Q: How can a nanobody grip a largely helical surface where greasy side chains sit among charged ones? The target is a YgiT-type zinc finger protein from Aggregatilinea.

Target sequence: MATCTVCGGKMKSAREDVVRVIEGQPVRVLDLSVNKCTVCGAITLKRWFSLKEIDAMLQDRLKHTQFDAITWEQLISEYALPAMMIM

Starting nanobody: QVQLQESGGGSVQPGGSLTLSCAASGYTSSSFPMGWFRQAPGKENEGVAAISTSGSYTTYADSVKGRFTISRDNAKDTVYLRMNSLKPEDTAIYYCASLKYDSSTDSFTIYWGQGTQVTVSS

This is the structural model for those sequences.
């Protein structure tokens, strides 16, 4: 279990809604899988994806479909393999 | 249960072209991310190309950029790898792969095809 870099508390897996702004449009990623500090509430992403990769997936999807929210499960199910190839 | 079947492998001379196909079945009606991997004798498995569920987002290994093109036809649940300007170092077993995310375990499962041989030699 990872240790929080902000306060030293213990980190646990959690699900959080996160808002990303893509070319001025707010988009909610629902139930994003994250690590969350049990003491201070600080959030870090899982090792597999960064905010840059999440934004790239959202940006590509918005070119083809209008939406203001998407579950993490749906987004990653659509994009996971191409995104993992660039690591 | 997802099943992947590759086809289109064979022997070609250097500079030649081949198109691989991967037909998918047993998943939801369409639209799952797909990719191609390869393993040459004595080497580790390496990613070659991948494509998003819609086909709009593609990635390539540096060694194949400009020579290989991945595409998909979601009406046929099929992904293609068009390989041009083939070199002896492209000789490998090519595997089609699909990746499923399981939100309950926050993990990925990779489904593999059986592989198709590509041989590039004079």
């Amino acid at each position: 279990m990872a240790t929080c870099t902000v306060c030293g508390g213990k980190m646990k897996s959690a699900r959080e809604d996160v808002v990303r702004v893509i070319e001025g449009q707010p988009v909610r990623v629902l139930d994003l899988s994250v690590n969350k500090c049990t003491v201070c509430g600080a959030i870090t992403l899982k090792r597999w994806f960064s905010l840059k990769e999440i934004d790239a997936m959202l940006q590509d999807r918005l070119k083809h479909t209008q939406f203001d929210a998407i579950t993490w499960e749906q987004l990653i199910s659509e994009y996971a393999l191409p995104a993992m190839m660039i690591m | 249960q997802v099943q992947l079947q590759e086809s289109g492998g064979g022997s070609v001379q250097p500079g030649g072209s081949l198109t691989l196909s991967c037909a998918a079945s047993g998943y939801t009606s369409s639209s799952f991310p797909m990719g191609w991997f390869r393993q040459a004798p004595g080497k580790e498995n390496e990613g070659v190309a991948a494509i998003s569920t819609s086909g709009s987002y593609t990635t390539y290994a540096d060694s194949v950029k400009g020579r290989f093109t991945i595409s998909r036809d979601n009406a046929k649940d099929t992904v293609y790898l068009r390989m041009n300007s083939l070199k002896p170092e492209d000789t490998a077993i090519y595997y089609c792969a699909s990746l499923k995310y399981d939100s309950s375990t926050d993990s990925f499962t990779i489904y593999w095809g059986q592989g198709t041989q590509v041989t590039v030699s004079s």

A: It has to cover nonpolar patches while leaving polar groups with partners or water. Everything said here about structures and binding is computed, not measured. Each mutant is compared with the baseline, the best design so far. Numbering is sequential along each chain, without an antibody scheme.

Q: In the binder's CDR1, P33 rests against target S77, E78 and L81. What does P33G do?

A: Predicted affinity is about the same, so proline stays. Glycine forms a backbone hydrogen bond with target S77, while binder T53 loses its bond to that residue. The gains and losses may cancel.

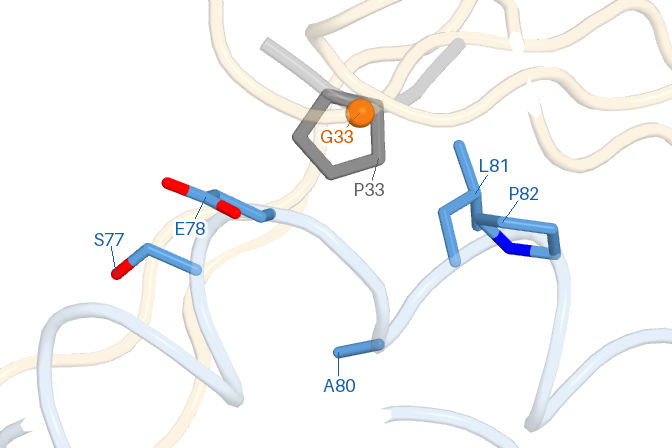
P33G near target S77, E78 and L81, with the old side chain gray, the new orange and target residues blue. Throughout, dashed lines are the polar contacts of just the one model drawn; some don't hold up in repeat predictions, and the text doesn't count them.

Q: Its neighbor F32 has no steady target contact. What about F32R?

A: Computed binding goes up, and F32R joins the baseline. Arginine finds no steady partner either, and binder T53 loses its hydrogen bond to target S77, so the contacts don't explain the gain.

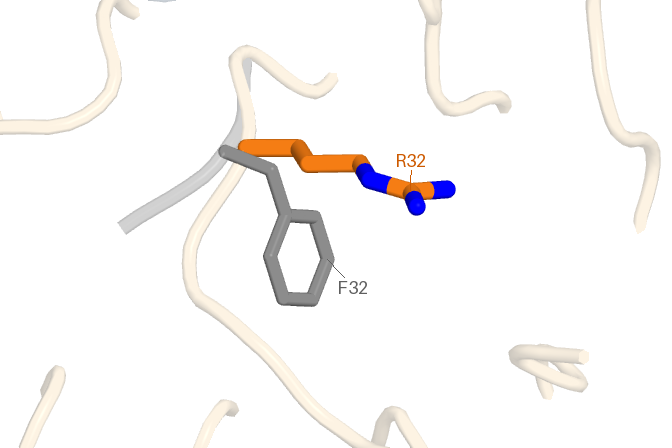
F32R, with no target residue close enough to draw.

Q: And T109I, at a CDR3 position also lacking a steady contact?

A: Predicted affinity hardly moves, and threonine stays. Isoleucine doesn't engage the target either.

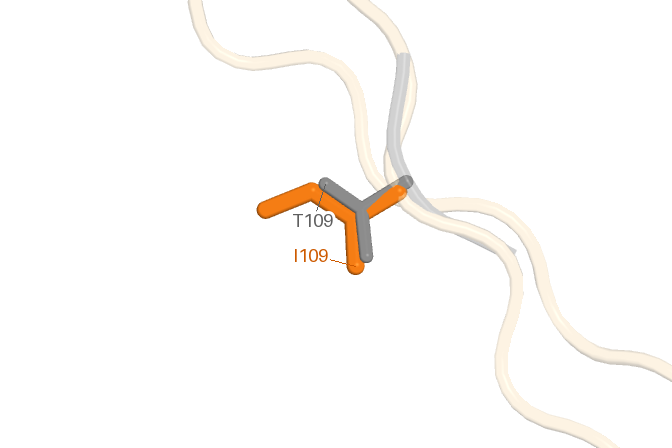
T109I, with no target residue within drawing range.

Q: Y101 in CDR3 touches target E73 and I76. How does Y101F fare?

A: Predicted affinity is lower, so tyrosine remains. Phenylalanine keeps both contacts and adds target W72, but binder T59 loses its hydrogen bond to the target's P82 backbone. That loss may matter, or the hydroxyl may suit these partly polar surroundings.

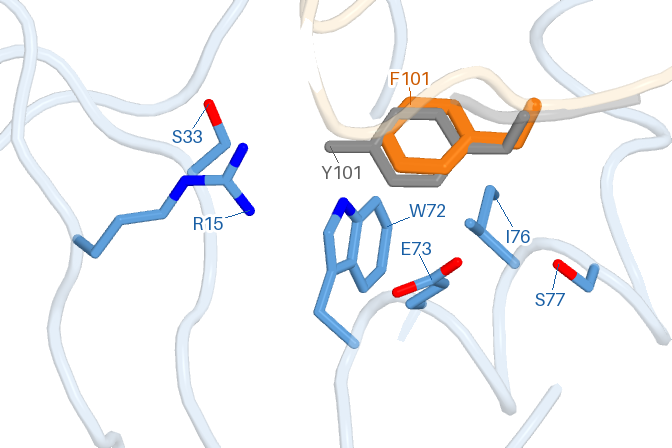
Y101F beside target W72, E73 and I76.

Q: In CDR2, S52 lies against target Y79. What happens with S52N?

A: Computed binding goes up, making this mutant the baseline. Asparagine still touches Y79, although binder T53 loses a hydrogen bond to target E78. The longer amide may fit the ring better, but no new contact establishes that.

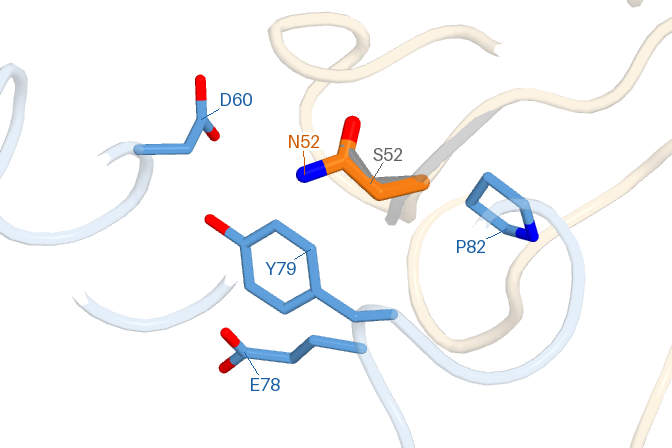
S52N beside target E78 and Y79.

Q: Y57, also in CDR2, meets target D60, Y79 and P82. What does Y57R bring?

A: Predicted affinity is far lower, and the replacement is dropped. No reliable binding arrangement emerges. Arginine could in principle pair with D60, but probably cannot reproduce the ring's packing.

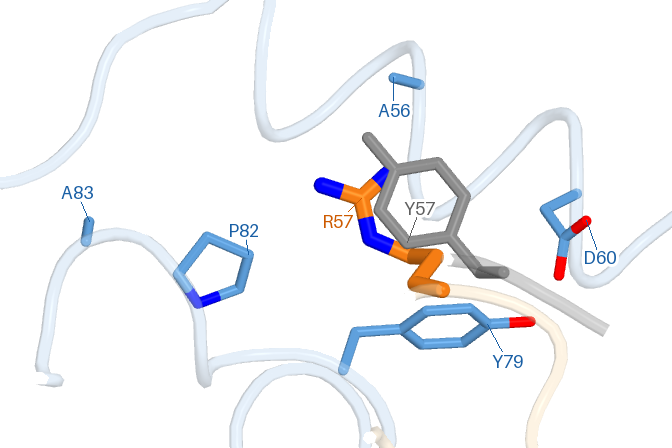
Y57R with target D60, Y79 and P82.

Q: Binder S56 hydrogen-bonds to target D60 and touches H64. What about S56G?

A: Computed binding goes down, so serine stays. Glycine only grazes those two residues, which suggests that a side chain is useful here.

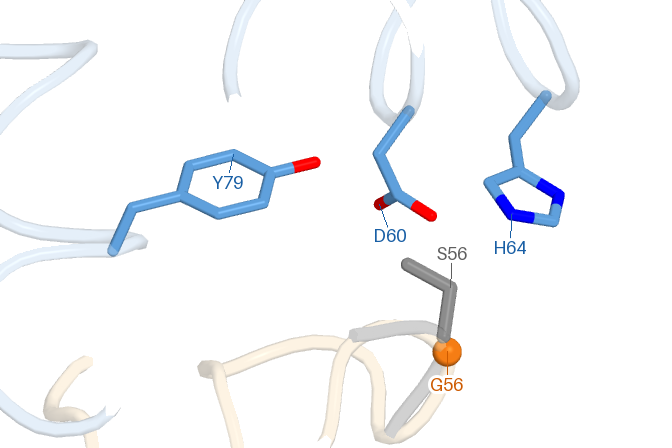
S56G near target D60 and H64.

Q: The baseline's N52 sits against target Y79. What follows from N52H?

A: Predicted affinity is much lower, and asparagine is kept. The complex has no dependable modelled geometry. A ring may be too bulky for a space that accepts serine and asparagine.

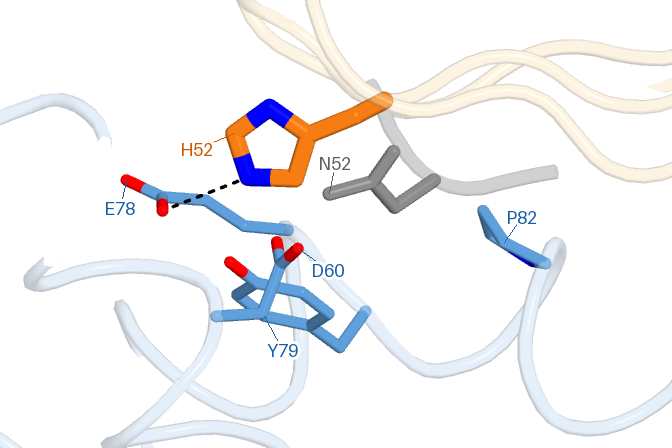
N52H with target E78 and Y79.

Q: And S56H, replacing the serine that contacts target D60 and H64?

A: Computed binding is essentially unchanged, as is the baseline. Histidine keeps the H64 contact but loses the D60 bond, while binder N52 gains a hydrogen bond to target Y79. The D60 bond thus seems replaceable.

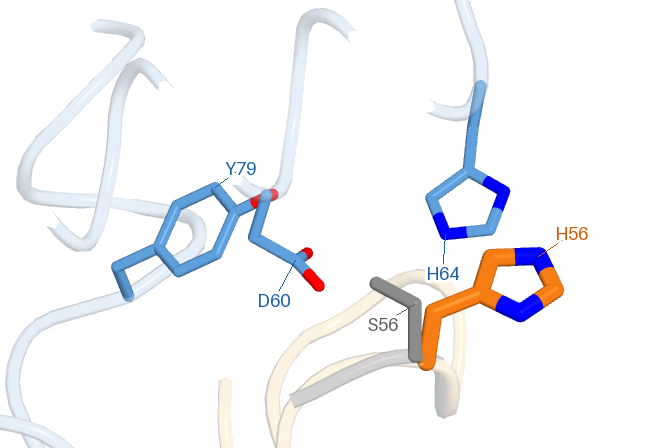
S56H near target D60, H64 and Y79.

Q: F108 in CDR3 nestles among target W48, F49, I76, A80 and M84. What does F108R do?

A: Computed binding goes down, so phenylalanine stays. Arginine retains only W48 and M84 as partners, and its charge probably suits this nonpolar patch poorly.

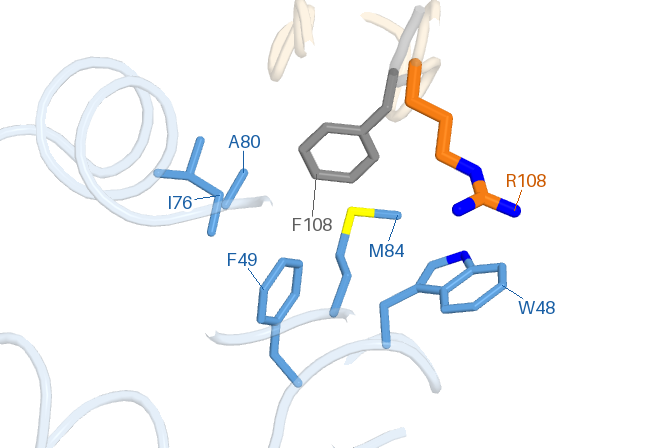
F108R among target W48, F49, I76, A80 and M84.

Q: In CDR2, I51 brushes target P82, while Y57 contacts D60, Y79 and P82. What if I51V and Y57N come together?

A: Predicted affinity is far lower, and neither is adopted. The nanobody cannot be placed with confidence. Loss of the ring is a plausible cause, given Y57R, but this mutant doesn't separate the two replacements.

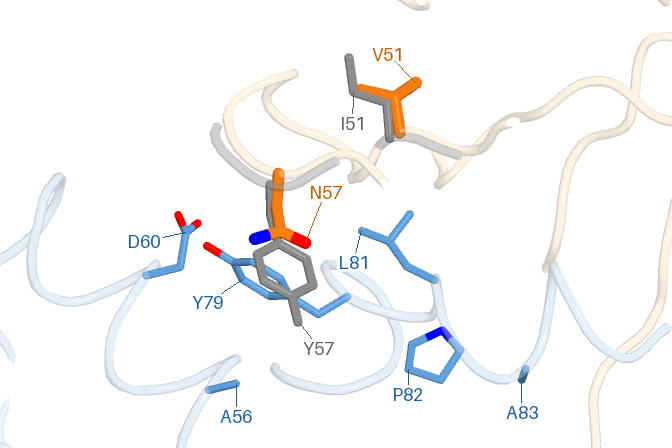
Y57N and I51V with target D60, Y79 and P82.

Q: S103 in CDR3 hydrogen-bonds to target E73 and, through its backbone, to R15. How about S103A?

A: Predicted affinity holds level, and serine remains. Alanine keeps the backbone bond and still touches E73, so the hydroxyl appears dispensable.

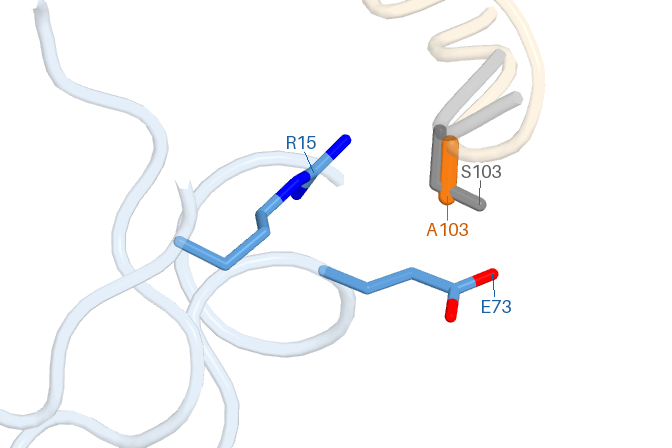
S103A beside target R15 and E73.

Q: What does S56P do at the serine facing target D60 and H64?

A: Computed binding goes down sharply, and proline is rejected. It touches H64 without bonding to D60, but so does the tolerated histidine. The likelier problem is that proline's constrained backbone distorts CDR2.

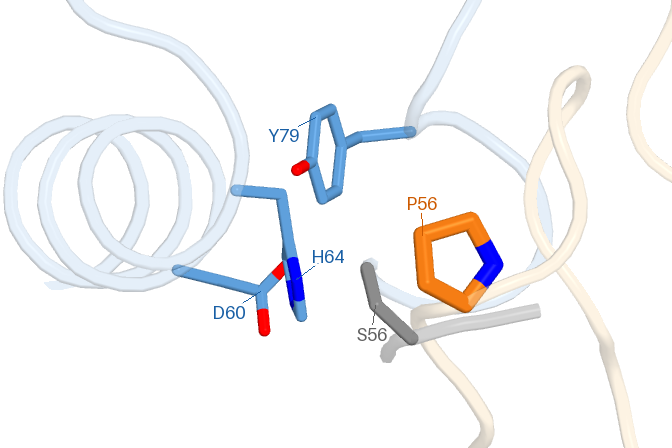
S56P near target D60 and H64.

Q: Back at binder F108, amid target W48, F49, I76, A80 and M84, what about F108Y?

A: There is little change in predicted affinity, so the baseline stands. Tyrosine keeps only F49 and M84 as partners. Since arginine also sheds contacts and fares worse, an uncharged aromatic ring may matter more than its exact neighbors.

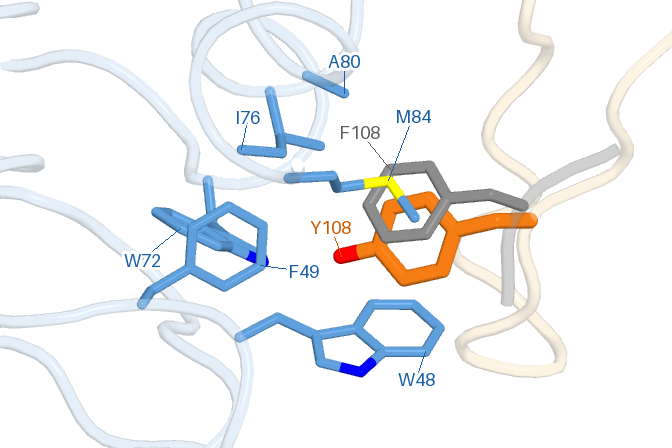
F108Y among target W48, F49 and M84.

Q: In CDR2, A50 touches target L81, P82 and M85, while T59 hydrogen-bonds to the P82 backbone and contacts P82 and I86. What do A50I and T59Y do together?

A: Predicted affinity is higher, and both enter the baseline. I50 meets target M84 and M85, while Y59 bonds to the target's Y79 backbone and lies against P82 and M85. Contacts shift elsewhere too: binder P33 trades target L81 for S77, Y79 and A80. The larger side chains may fill the interface better, though neither can be credited alone.

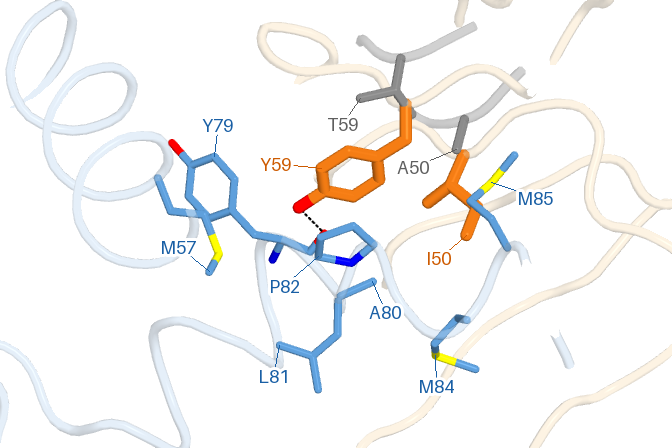
T59Y and A50I with target Y79, P82, M84 and M85.

Q: Binder Y59 now bonds to the target's Y79 backbone, and I110 in CDR3 touches target M84 and M87. What about Y59F with I110D?

A: Computed binding goes down steeply, so neither is kept. F59 preserves the packing but lacks the hydrogen bond, and binder D110 and I50 both lose target M84. Removing the hydroxyl and putting a charge beside methionines could each contribute.

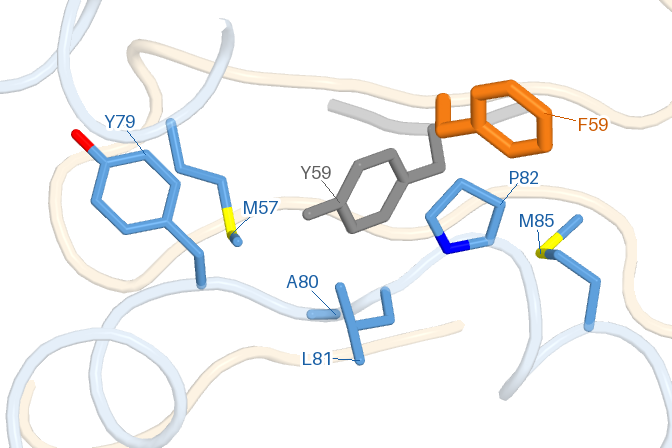
Y59F beside target Y79, P82 and M85.

Q: Binder S56 contacts target D60 and H64, and binder Y101 now touches E73, I76 and S77. How does S56G with Y101L fare?

A: Predicted affinity is much lower, and the baseline is retained. Glycine only skims D60, and leucine keeps just I76. S56G is unfavorable alone in an earlier baseline, and losing the ring may add to the cost.

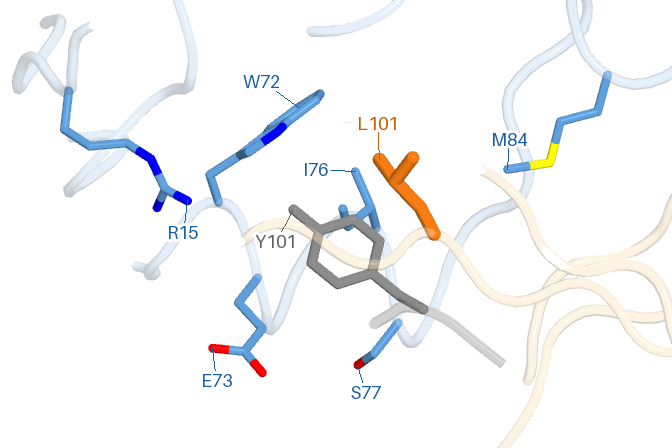
Y101L near target E73, I76 and S77.

Q: Which design comes out best overall?

A: The one carrying F32R, A50I, S52N and T59Y. Its predicted affinity is far higher than the starting nanobody's, and its interface is modelled with confidence.

Final sequence: QVQLQESGGGSVQPGGSLTLSCAASGYTSSSRPMGWFRQAPGKENEGVAIINTSGSYTYYADSVKGRFTISRDNAKDTVYLRMNSLKPEDTAIYYCASLKYDSSTDSFTIYWGQGTQVTVSS

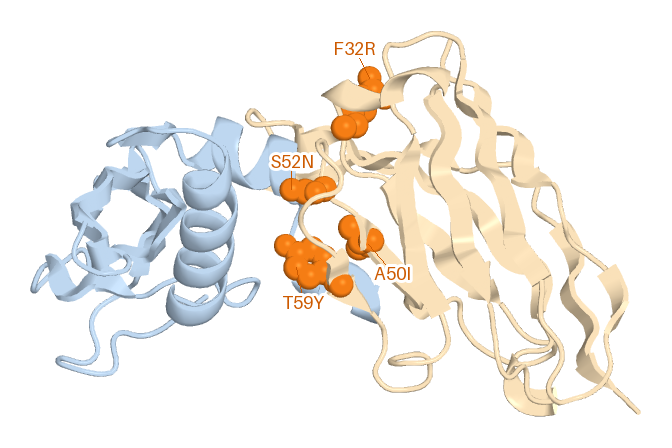
The final complex, with the target pale blue, the binder pale orange and side chains that differ from the start as orange spheres.

Q: What does this target want from a binder?

A: The predictions favor aromatic and nonpolar coverage of the target's stretch from E73 to M87. In CDR2, that means Y57 against target D60 and Y79, plus the I50 and Y59 pair, which covers target P82, M84 and M85 and bonds to the Y79 backbone. In CDR3, they favor tyrosine at 101, an uncharged aromatic at 108 and probably a nonpolar residue at 110.

Asparagine is preferred at binder position 52, serine or histidine suits 56, and arginine helps at 32 for reasons the contacts leave open. The predictions argue against histidine at 52, glycine or proline at 56, losing the ring at 57, and placing arginine at 108 in the target's nonpolar patch.